The binder covers a patch of β-strands and adjoining loops on a DUF3137 domain-containing protein from Flectobacillus. The strands carry both acidic and basic side chains, while one neighbouring loop is rich in hydrophobic ones.

Target sequence: MFLLDDSAHYTNHKDVWPDYQKALKATIISQSRFLDDTVALERQHRNWKTRLEVDYRTLDKHNPPFTRMRCRYKTLDNFVFRIYEEGWLGIVGKVLGAQDLTIGNTKFDEKFIIKSNHHKIQDLLTNSSVKTSLLSISQQVNFQFRIVDNSGIFMDGLPDGVHELYMEMDGIILNFKTIKTMFELFIEVMDSLEKLGTAVDEKVEF

The binder is a nanobody, which starts as: QVQLVETGGGLVQPGGSLRLSCTASGFSFGNNIMTWYRQAPGKQRELVAVILDEFGDINYTDSVRGRFTISRDNTKNMVYLQMNSLKPEDTAVYYCNVFRRNSWGQGTQVTVSS

Predicted starting complex, target first:
């Protein structure tokens, strides 16, 4: 699914990125060199770098283009979570074992499946800005939002003591408000993870 | 480099069972979302089952729900597909993969025929 800003007047949808770089006070960074198939936009908050990556490649109908956001951080504990809704994987039907946690907010609990190994997830979701951002993004696109504690993309593991805040969604996301909300969400969550004693405000390389 | 190897296929009569296995070298399944796909002759490859990593959430395409079971054993670096009550329409080459990975192994042939 492609999300376009109807107010934008671009001949090529990839032409949004220089303008988005300026508006978000972010930096266009490395791209794949084969046919310019990926775009990366990076923004720094304190010592953490958050990277938006849009993968334009279409490999088959079950591996469509996708968008992800990542922020690596030095972790002090093993806290992880996953937040998603049933439709994220594109599979029709019930997700077995899906409903483990609720947070006492009817809209949020009905919209999302929440999994975690630690009660800190409830503390994190007490932040109304985080809940509002997740609900807002979900109106536009299905996603998963999680902490990755052991794996890179396919071949790479994370360094010891490093976790990654991670969001992934189907499609090429070009809606500026959605992208801005994703960056703001990551800022709020990273600040919360530090306050909860999970994340360290220390530089970690991609 | 990462290699995913599917085994356990074969010829079976309708109503029979098979257990497919997926193993990897040079790669730990870990927290990756693992999938089974199948491709029948002349058809496009289709998703059959998915298992989410650390929490074990599972889903299936409707045509196999209740008959097939995906599972994983991270200590053995194995993913399985238990296929029960097999039907001729289940005849296909079955592939395991990591979700969104664009490289495919040889797969394992499942043939359901009387």
């Amino acid at each position: 699914m492609f999300l376009l800003d109807d107010s934008a007047h671009y001949t090529n949808h990839k032409d949004v990125w220089p303008d988005y770089q300026k508006a978000l006070k972010a930096t266009i960074i490395s791209q794949s060199r084969f046919l310019d198939d990926t775009v990366a936009l990076e923004r720094q908050h304190r010592n953490w770098k958050t990277r938006l990556e849009v993968d334009y490649r279409t490999l088959d109908k079950h591996n469509p283009p996708f968008t992800r956001m990542r922020c690596r951080y030095k972790t002090l504990d093993n806290f992880v979570f996953r937040i998603y809704e049933e439709g994220w994987l594109g599979i029709v039907g019930k997700v077995l074992g899906a409903q483990d946690l609720t947070i006492g907010n009817t809209k949020f609990d009905e919209k999302f499946i929440i999994k975690s190994n630690h009660h800190k997830i409830q503390d994190l979701l007490t932040n109304s800005s985080v809940k509002t951002s997740l609900l807002s993004i979900s109106q536009q696109v299905n996603f998963q939002f999680r902490i990755v504690d052991n794996s890179g993309i396919f071949m790479d593991g994370l360094p010891d003591g490093v976790h990654e805040l991670y969001m992934e969604m189907d499609g090429i996301i070009l809606n500026f408000k959605t992208i801005k909300t994703m960056f703001e969400l990551f800022i709020e969550v990273m600040d919360s993870l530090e306050k909860l004693g999970t994340a360290v405000d220390e530089k970690v390389e991609f | 480099q990462v290699q995913l190897v599917e085994t356990g296929g074969g010829l079976v009569q309708p109503g029979g069972s098979l257990r497919l296995s997926c193993t990897a070298s040079g790669f730990s399944f870990g927290n990756n979302i693992m999938t089974w796909y199948r491709q029948a002759p002349g058809k496009q490859r289709e998703l059959v089952a998915v298992i989410l990593d650390e929490f074990g959430d599972i889903n299936y395409t409707d045509s196999v729900r209740g008959r097939f079971t995906i599972s994983r054993d991270n200590t053995k670096n194995m993913v399985y597909l238990q296929m029960n009550s097999l039907k001729p329409e289940d005849t296909a080459v079955y592939y395991c993969n990591v979700f969104r990975r664009n490289s495919w192994g040889q797969g394992t042939q499942v043939t359901v025929s009387s």

Residues are numbered sequentially along each chain, not by an antibody scheme, and mutations are always in the binder. All structures, and all verdicts on whether binding rises, falls or holds, are computed rather than measured. Each mutant is built on and compared with the working design, the best one so far.

What do Asn32→Leu in CDR1 and Asn102→Asp in CDR3 do to the starting design? Predicted affinity decreases, so neither is kept. Position 32 loses its faint contact with target Ser151 and Gly152, and position 102 moves from target Leu59 to Asn63. Either mutation could be responsible.

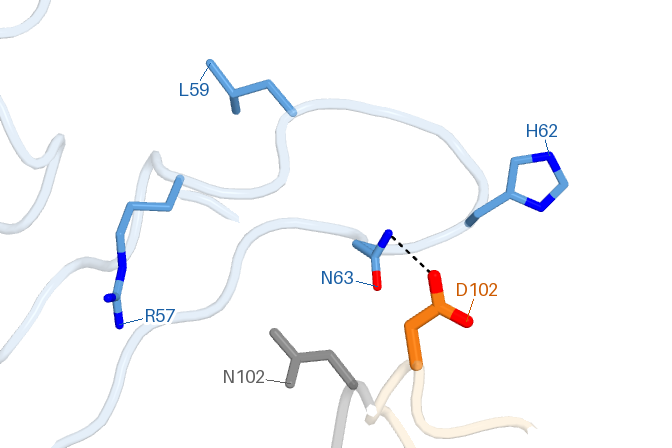
Asn102→Asp near target Leu59 and Asn63, with the old side chain gray, the new one orange and target residues blue. In every panel, a dashed line is a polar contact in that particular model; the text goes by what most predictions agree on, which may be fewer bonds.

How does the binder fare with Leu52→Val and Asp57→Ser in CDR2? The pair is predicted to be severely damaging. Leu52 had rested against target Arg82, Tyr84 and Leu89, while Asp57 hydrogen-bonded to target Tyr84 and formed a salt bridge with Lys115. The mutant cannot be placed reliably on the target, so its contacts are unknown.

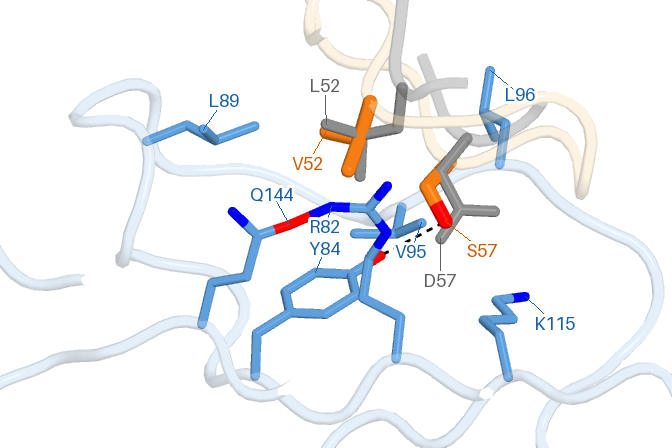
Leu52→Val and Asp57→Ser with target Arg82, Tyr84, Leu89 and Lys115.

What about Gly30→Arg in CDR1 with Phe99→His in CDR3? Predicted affinity increases, and this becomes the working design. Glycine had no lasting contact, whereas Arg30 forms a salt bridge with target Asp149. His99 gives up the phenylalanine's contact with target Trp88, keeps Leu89 and hydrogen-bonds to Glu168. Both mutations supply partners for acidic groups, which may explain the gain.

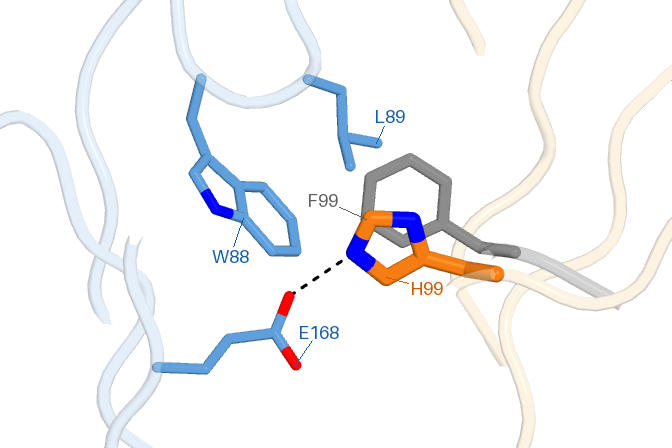
Phe99→His with target Trp88, Leu89 and Glu168.

Which way do Phe55→Ile in CDR2 and Asn102→Tyr move predicted affinity? It decreases, and both are dropped. Phe55 had lain against target Val80, Phe81, Arg82, Lys115 and Ser116, but isoleucine only grazes Ala98, suggesting that a broad ring fits this surface better. Position 102 again trades target Leu59 for Asn63.

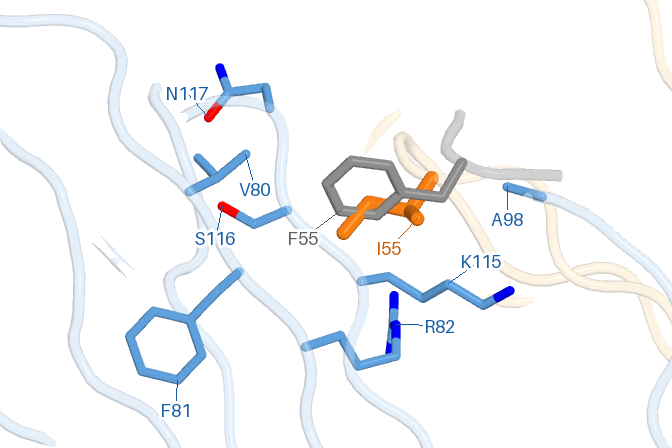
Phe55→Ile with target Val80, Arg82, Ala98 and Lys115.

What follows from one mutation per CDR, Phe27→Arg, Asp57→Asn and Arg100→Leu? The trio is predicted to be damaging, and the binder sits differently. Arg100's salt bridges to target Glu168 and Asp170 give way to a leucine contact with Trp88. Asn57 lacks the bridge to target Lys115, and Arg27 lands near the like charge of target Arg57. Poorer charge matching is a plausible cause.

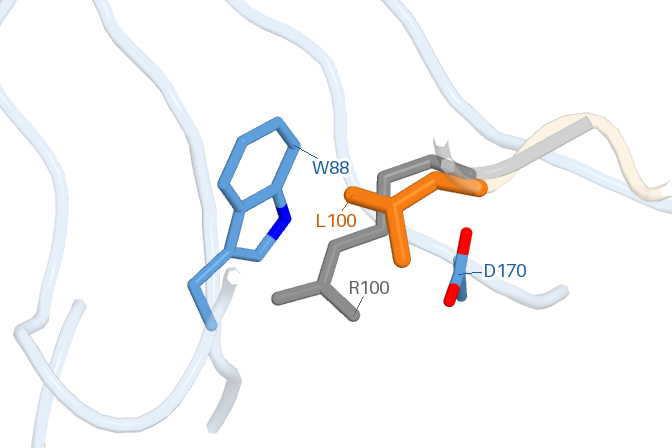
Arg100→Leu near target Trp88 and Asp170, with the old binder laid onto the new pose.

How do two added acids, Asn31→Asp in CDR1 and Asn59→Asp in CDR2, play out? They lower predicted affinity. Asp31 gains a salt bridge with target Arg146, but loses the asparagine's hydrogen bonds to target Asp149 and Ser151 and sits near Asp149's negative charge. That repulsion may outweigh the bridge. Position 59 touches target Ile91 either way.

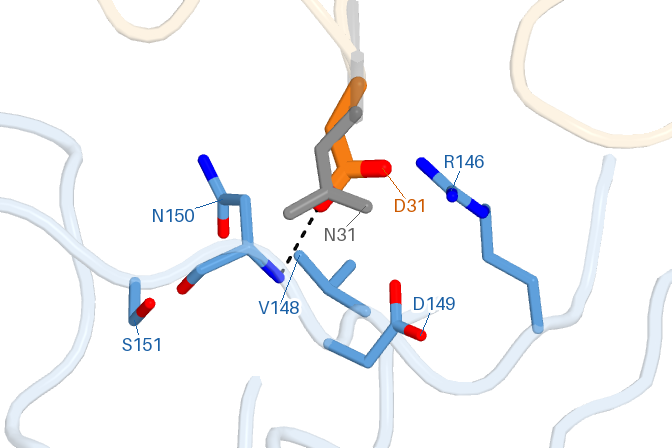
Asn31→Asp with target Arg146, Asp149 and Ser151.

What if CDR1 takes Phe27→Trp, Ser28→His and Asn31→Ser together? They are predicted to be tolerated, with no clear gain, so the working design stays. The binder shifts: His28 lies against target Phe154 and Met155, while Trp27 and Ser31 make only glancing contact. Position 31's hydrogen bonds and Arg30's salt bridge disappear, so new packing perhaps offsets lost polar contacts.

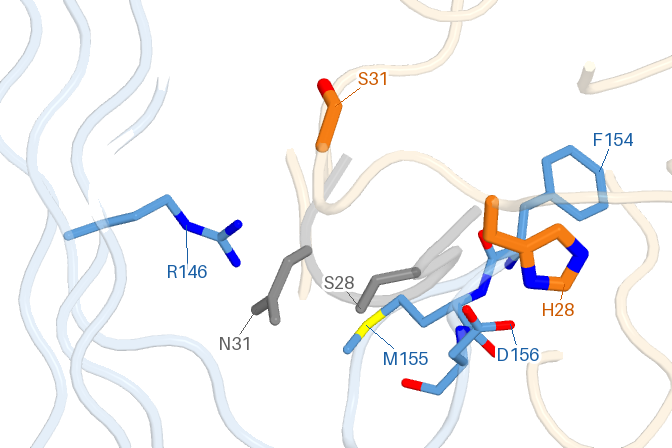
Ser28→His and Asn31→Ser near target Arg146, Phe154 and Met155, with the old binder laid onto the new pose.

What is the effect of Ser28→Ala with Asp57→Phe? Predicted affinity decreases sharply. Ala28 keeps a backbone hydrogen bond to target Asp156 but loses the bond to Ser151. Phe57 touches target Tyr84, Ile91, Val95 and Ile113, yet cannot reproduce the aspartate's polar links to Tyr84 and Lys115. Extra hydrophobic contact seems a poor substitute here.

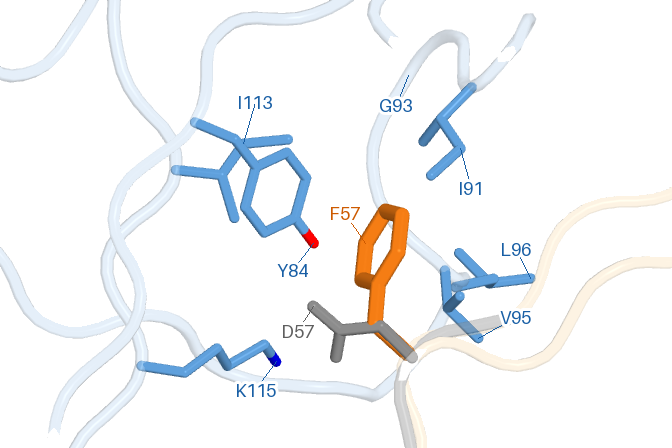
Asp57→Phe with target Tyr84, Ile91, Val95, Ile113 and Lys115.

Where do Phe29→Val in CDR1 and Ile58→Thr and Asn59→Leu in CDR2 lead? The set is predicted to be advantageous and is carried forward. Position 29 has no stable target contact before or after, and position 58 keeps its backbone hydrogen bond with target Leu96. Position 59 moves from target Ile91 to Val95, where leucine may suit the hydrophobic loop. Binder Ser28 also gains hydrogen bonds to the target backbone, so credit cannot be assigned to one mutation.

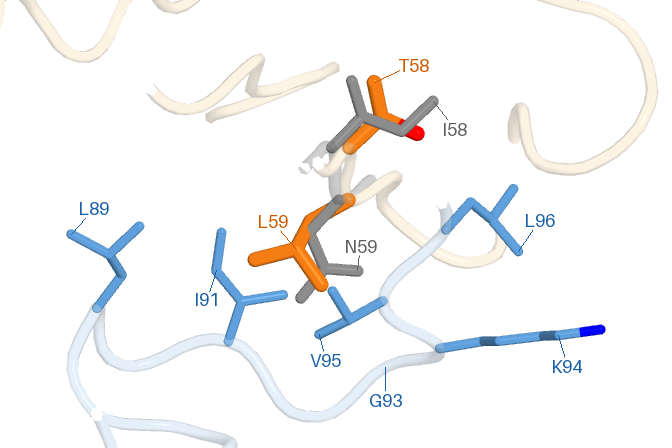
Ile58→Thr and Asn59→Leu with target Ile91, Val95 and Leu96.

How does this design respond to Phe55→Tyr, His99→Tyr and Asn102→Ile? Its predicted affinity falls steeply. Tyr55 retains target Lys115 and Ser116 but loses Val80, Phe81 and Arg82. Position 99 exchanges its hydrogen bond to target Glu168 for one to Asp170, plus contact with Trp88 and Leu89. Ile102 cannot make the asparagine's hydrogen bond to target Asn63.

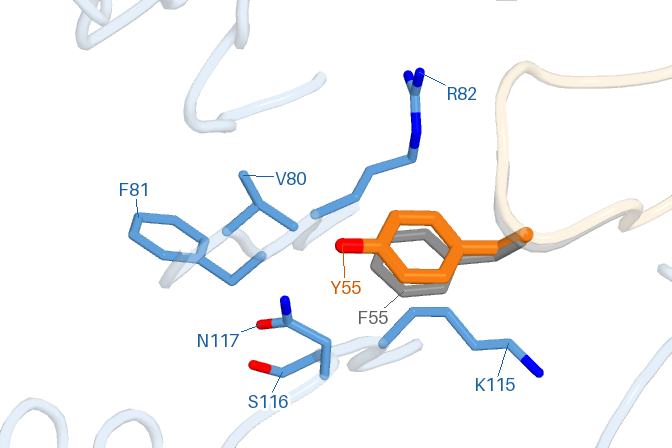
Phe55→Tyr with target Val80, Phe81, Arg82 and Lys115.

And what if Phe55→Tyr comes with Arg30→Lys? Again, a large decrease in affinity is predicted. Lys30 preserves the arginine's links to target Asp149 and Ser151, whereas Tyr55 loses target Val80 and Phe81. Suspicion falls on the added hydroxyl, which may fit poorly there, although the tyrosine is never tested alone.

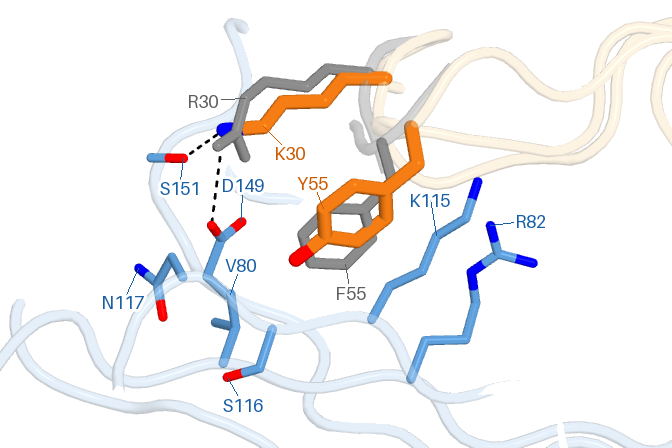
Phe55→Tyr and Arg30→Lys with target Arg82, Lys115, Asp149 and Ser151.

What happens when Asp57→Ser joins two reversions, Leu59→Asn and His99→Phe? The combination is predicted to be damaging. Ser57 only brushes target Tyr84 and Lys115, the aspartate's polar partners. Phe99 returns to target Trp88 and Leu89 at the cost of the Glu168 hydrogen bond. Asn59 adds a bond to the backbone of target Gly93, apparently too little to compensate.

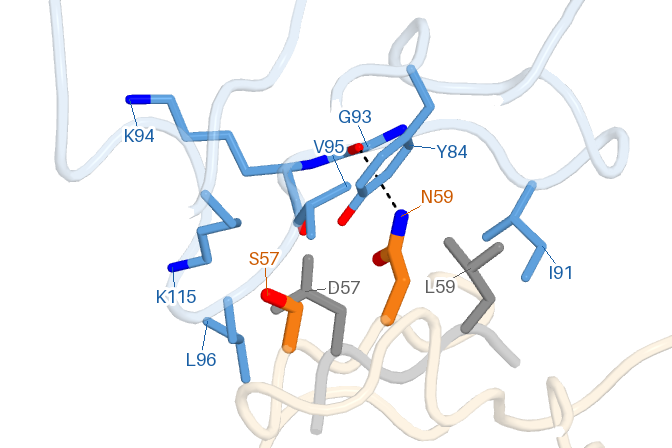
Asp57→Ser and Leu59→Asn with target Tyr84, Gly93, Val95 and Lys115.

What comes of moving an acid along CDR2, with Leu52→Asp and Asp57→Thr? Predicted affinity decreases greatly. Asp52 forms a salt bridge with target Arg82 but gives up the leucine's packing against Tyr84, and Thr57 scarcely reaches target Tyr84 or Lys115. Loosening two contacts with the same tyrosine may cost more than the bridge returns.

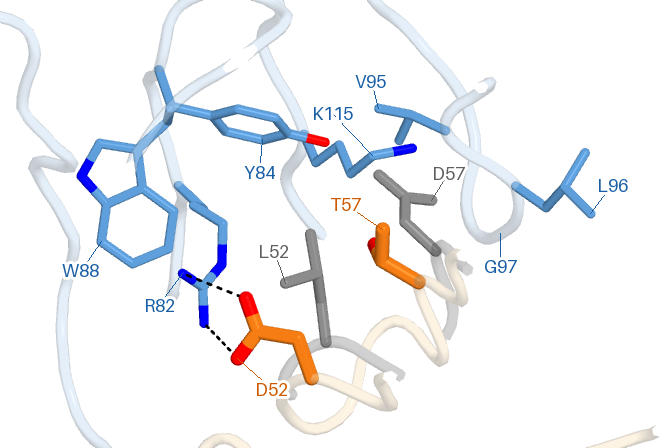
Leu52→Asp and Asp57→Thr with target Arg82, Tyr84 and Lys115.

How does the same loop take Asp53→His, Phe55→Leu and Asp57→Arg? These are predicted to be highly damaging, and no trustworthy bound structure emerges. The two aspartates had paired with target Arg82, Arg146 and Lys115. Removing them and adding a positive charge probably mismatches this basic patch, and the Phe55 ring is lost too.

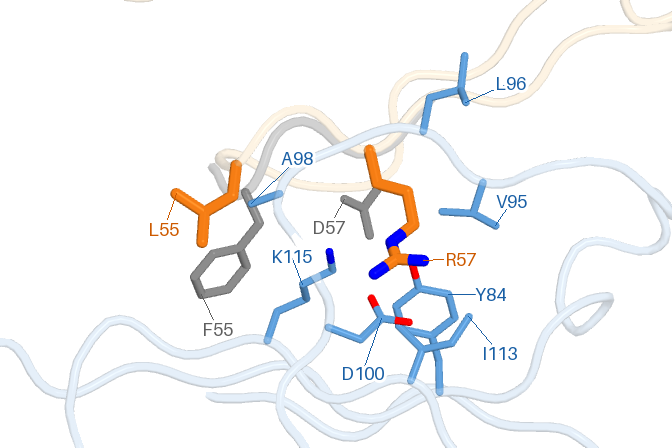
Phe55→Leu and Asp57→Arg near target Tyr84 and Lys115, with the mutant laid onto the earlier design's pose.

What does Asn31→Gln do together with Asp57→Ser? Predicted affinity increases, and both enter the working design. Asn31 had hydrogen-bonded only to target Asp149; the longer glutamine also reaches target Arg146 and Ser151, and its backbone bonds to Arg82. Ser57 now hydrogen-bonds to target Tyr84 and Lys115, so the salt bridge is dispensable in this setting. Since Ser57 also appears in two losing mutants, Gln31 may drive the gain, but nothing isolates it.

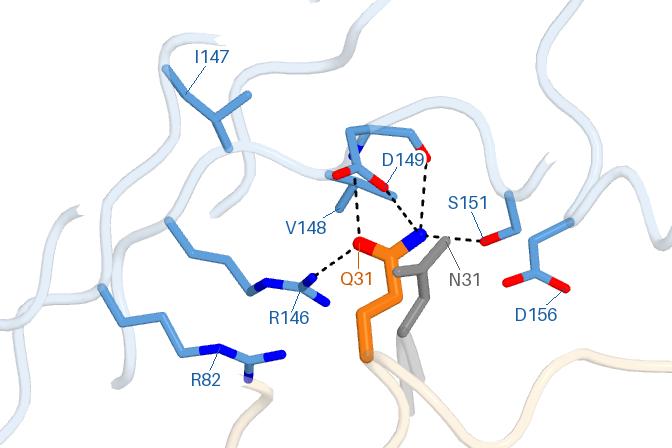
Asn31→Gln with target Arg82, Arg146, Asp149 and Ser151.

This last mutant is the best overall, with a confidently modelled interface and far higher predicted affinity than the start. It carries Phe29→Val, Gly30→Arg, Asn31→Gln, Asp57→Ser, Ile58→Thr, Asn59→Leu and Phe99→His.

Final sequence: QVQLVETGGGLVQPGGSLRLSCTASGFSVRQNIMTWYRQAPGKQRELVAVILDEFGSTLYTDSVRGRFTISRDNTKNMVYLQMNSLKPEDTAVYYCNVHRRNSWGQGTQVTVSS

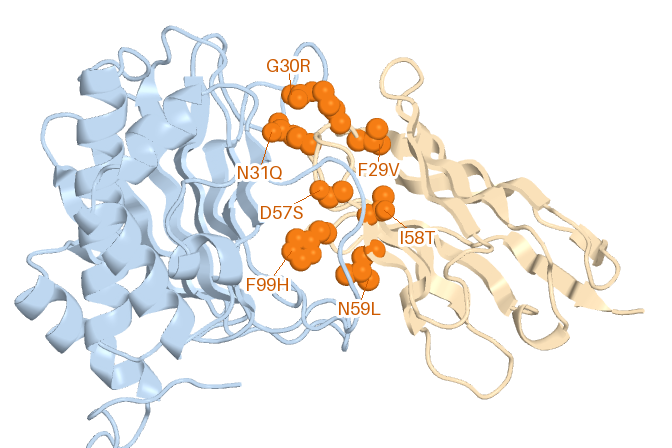
The final complex, with the target pale blue, the binder pale orange and side chains that differ from the start as orange spheres.

What, then, does this target want from a binder? Because the mutations come in groups, each preference is an inference. In CDR1, the predictions favor arginine at 30 for target Asp149, and a long, neutral amide at 31 that can bond to acid and base alike. In CDR3, they favor His99 and Arg100 facing the acidic patch of target Glu168 and Asp170, with Asn102 retained beside target Asn63.

In CDR2, they favor leucine at 52, an acid at 53 near target Arg82, phenylalanine at 55, and a small polar residue at 57 that engages both target Tyr84 and Lys115. The target's hydrophobic loop is held by the backbone of binder position 58, with Leu59 alongside. The predictions argue against replacing Phe55, even with tyrosine, putting bulky or positive side chains at 57, stripping the charge from 100, or placing an acid at 31 next to target Asp149.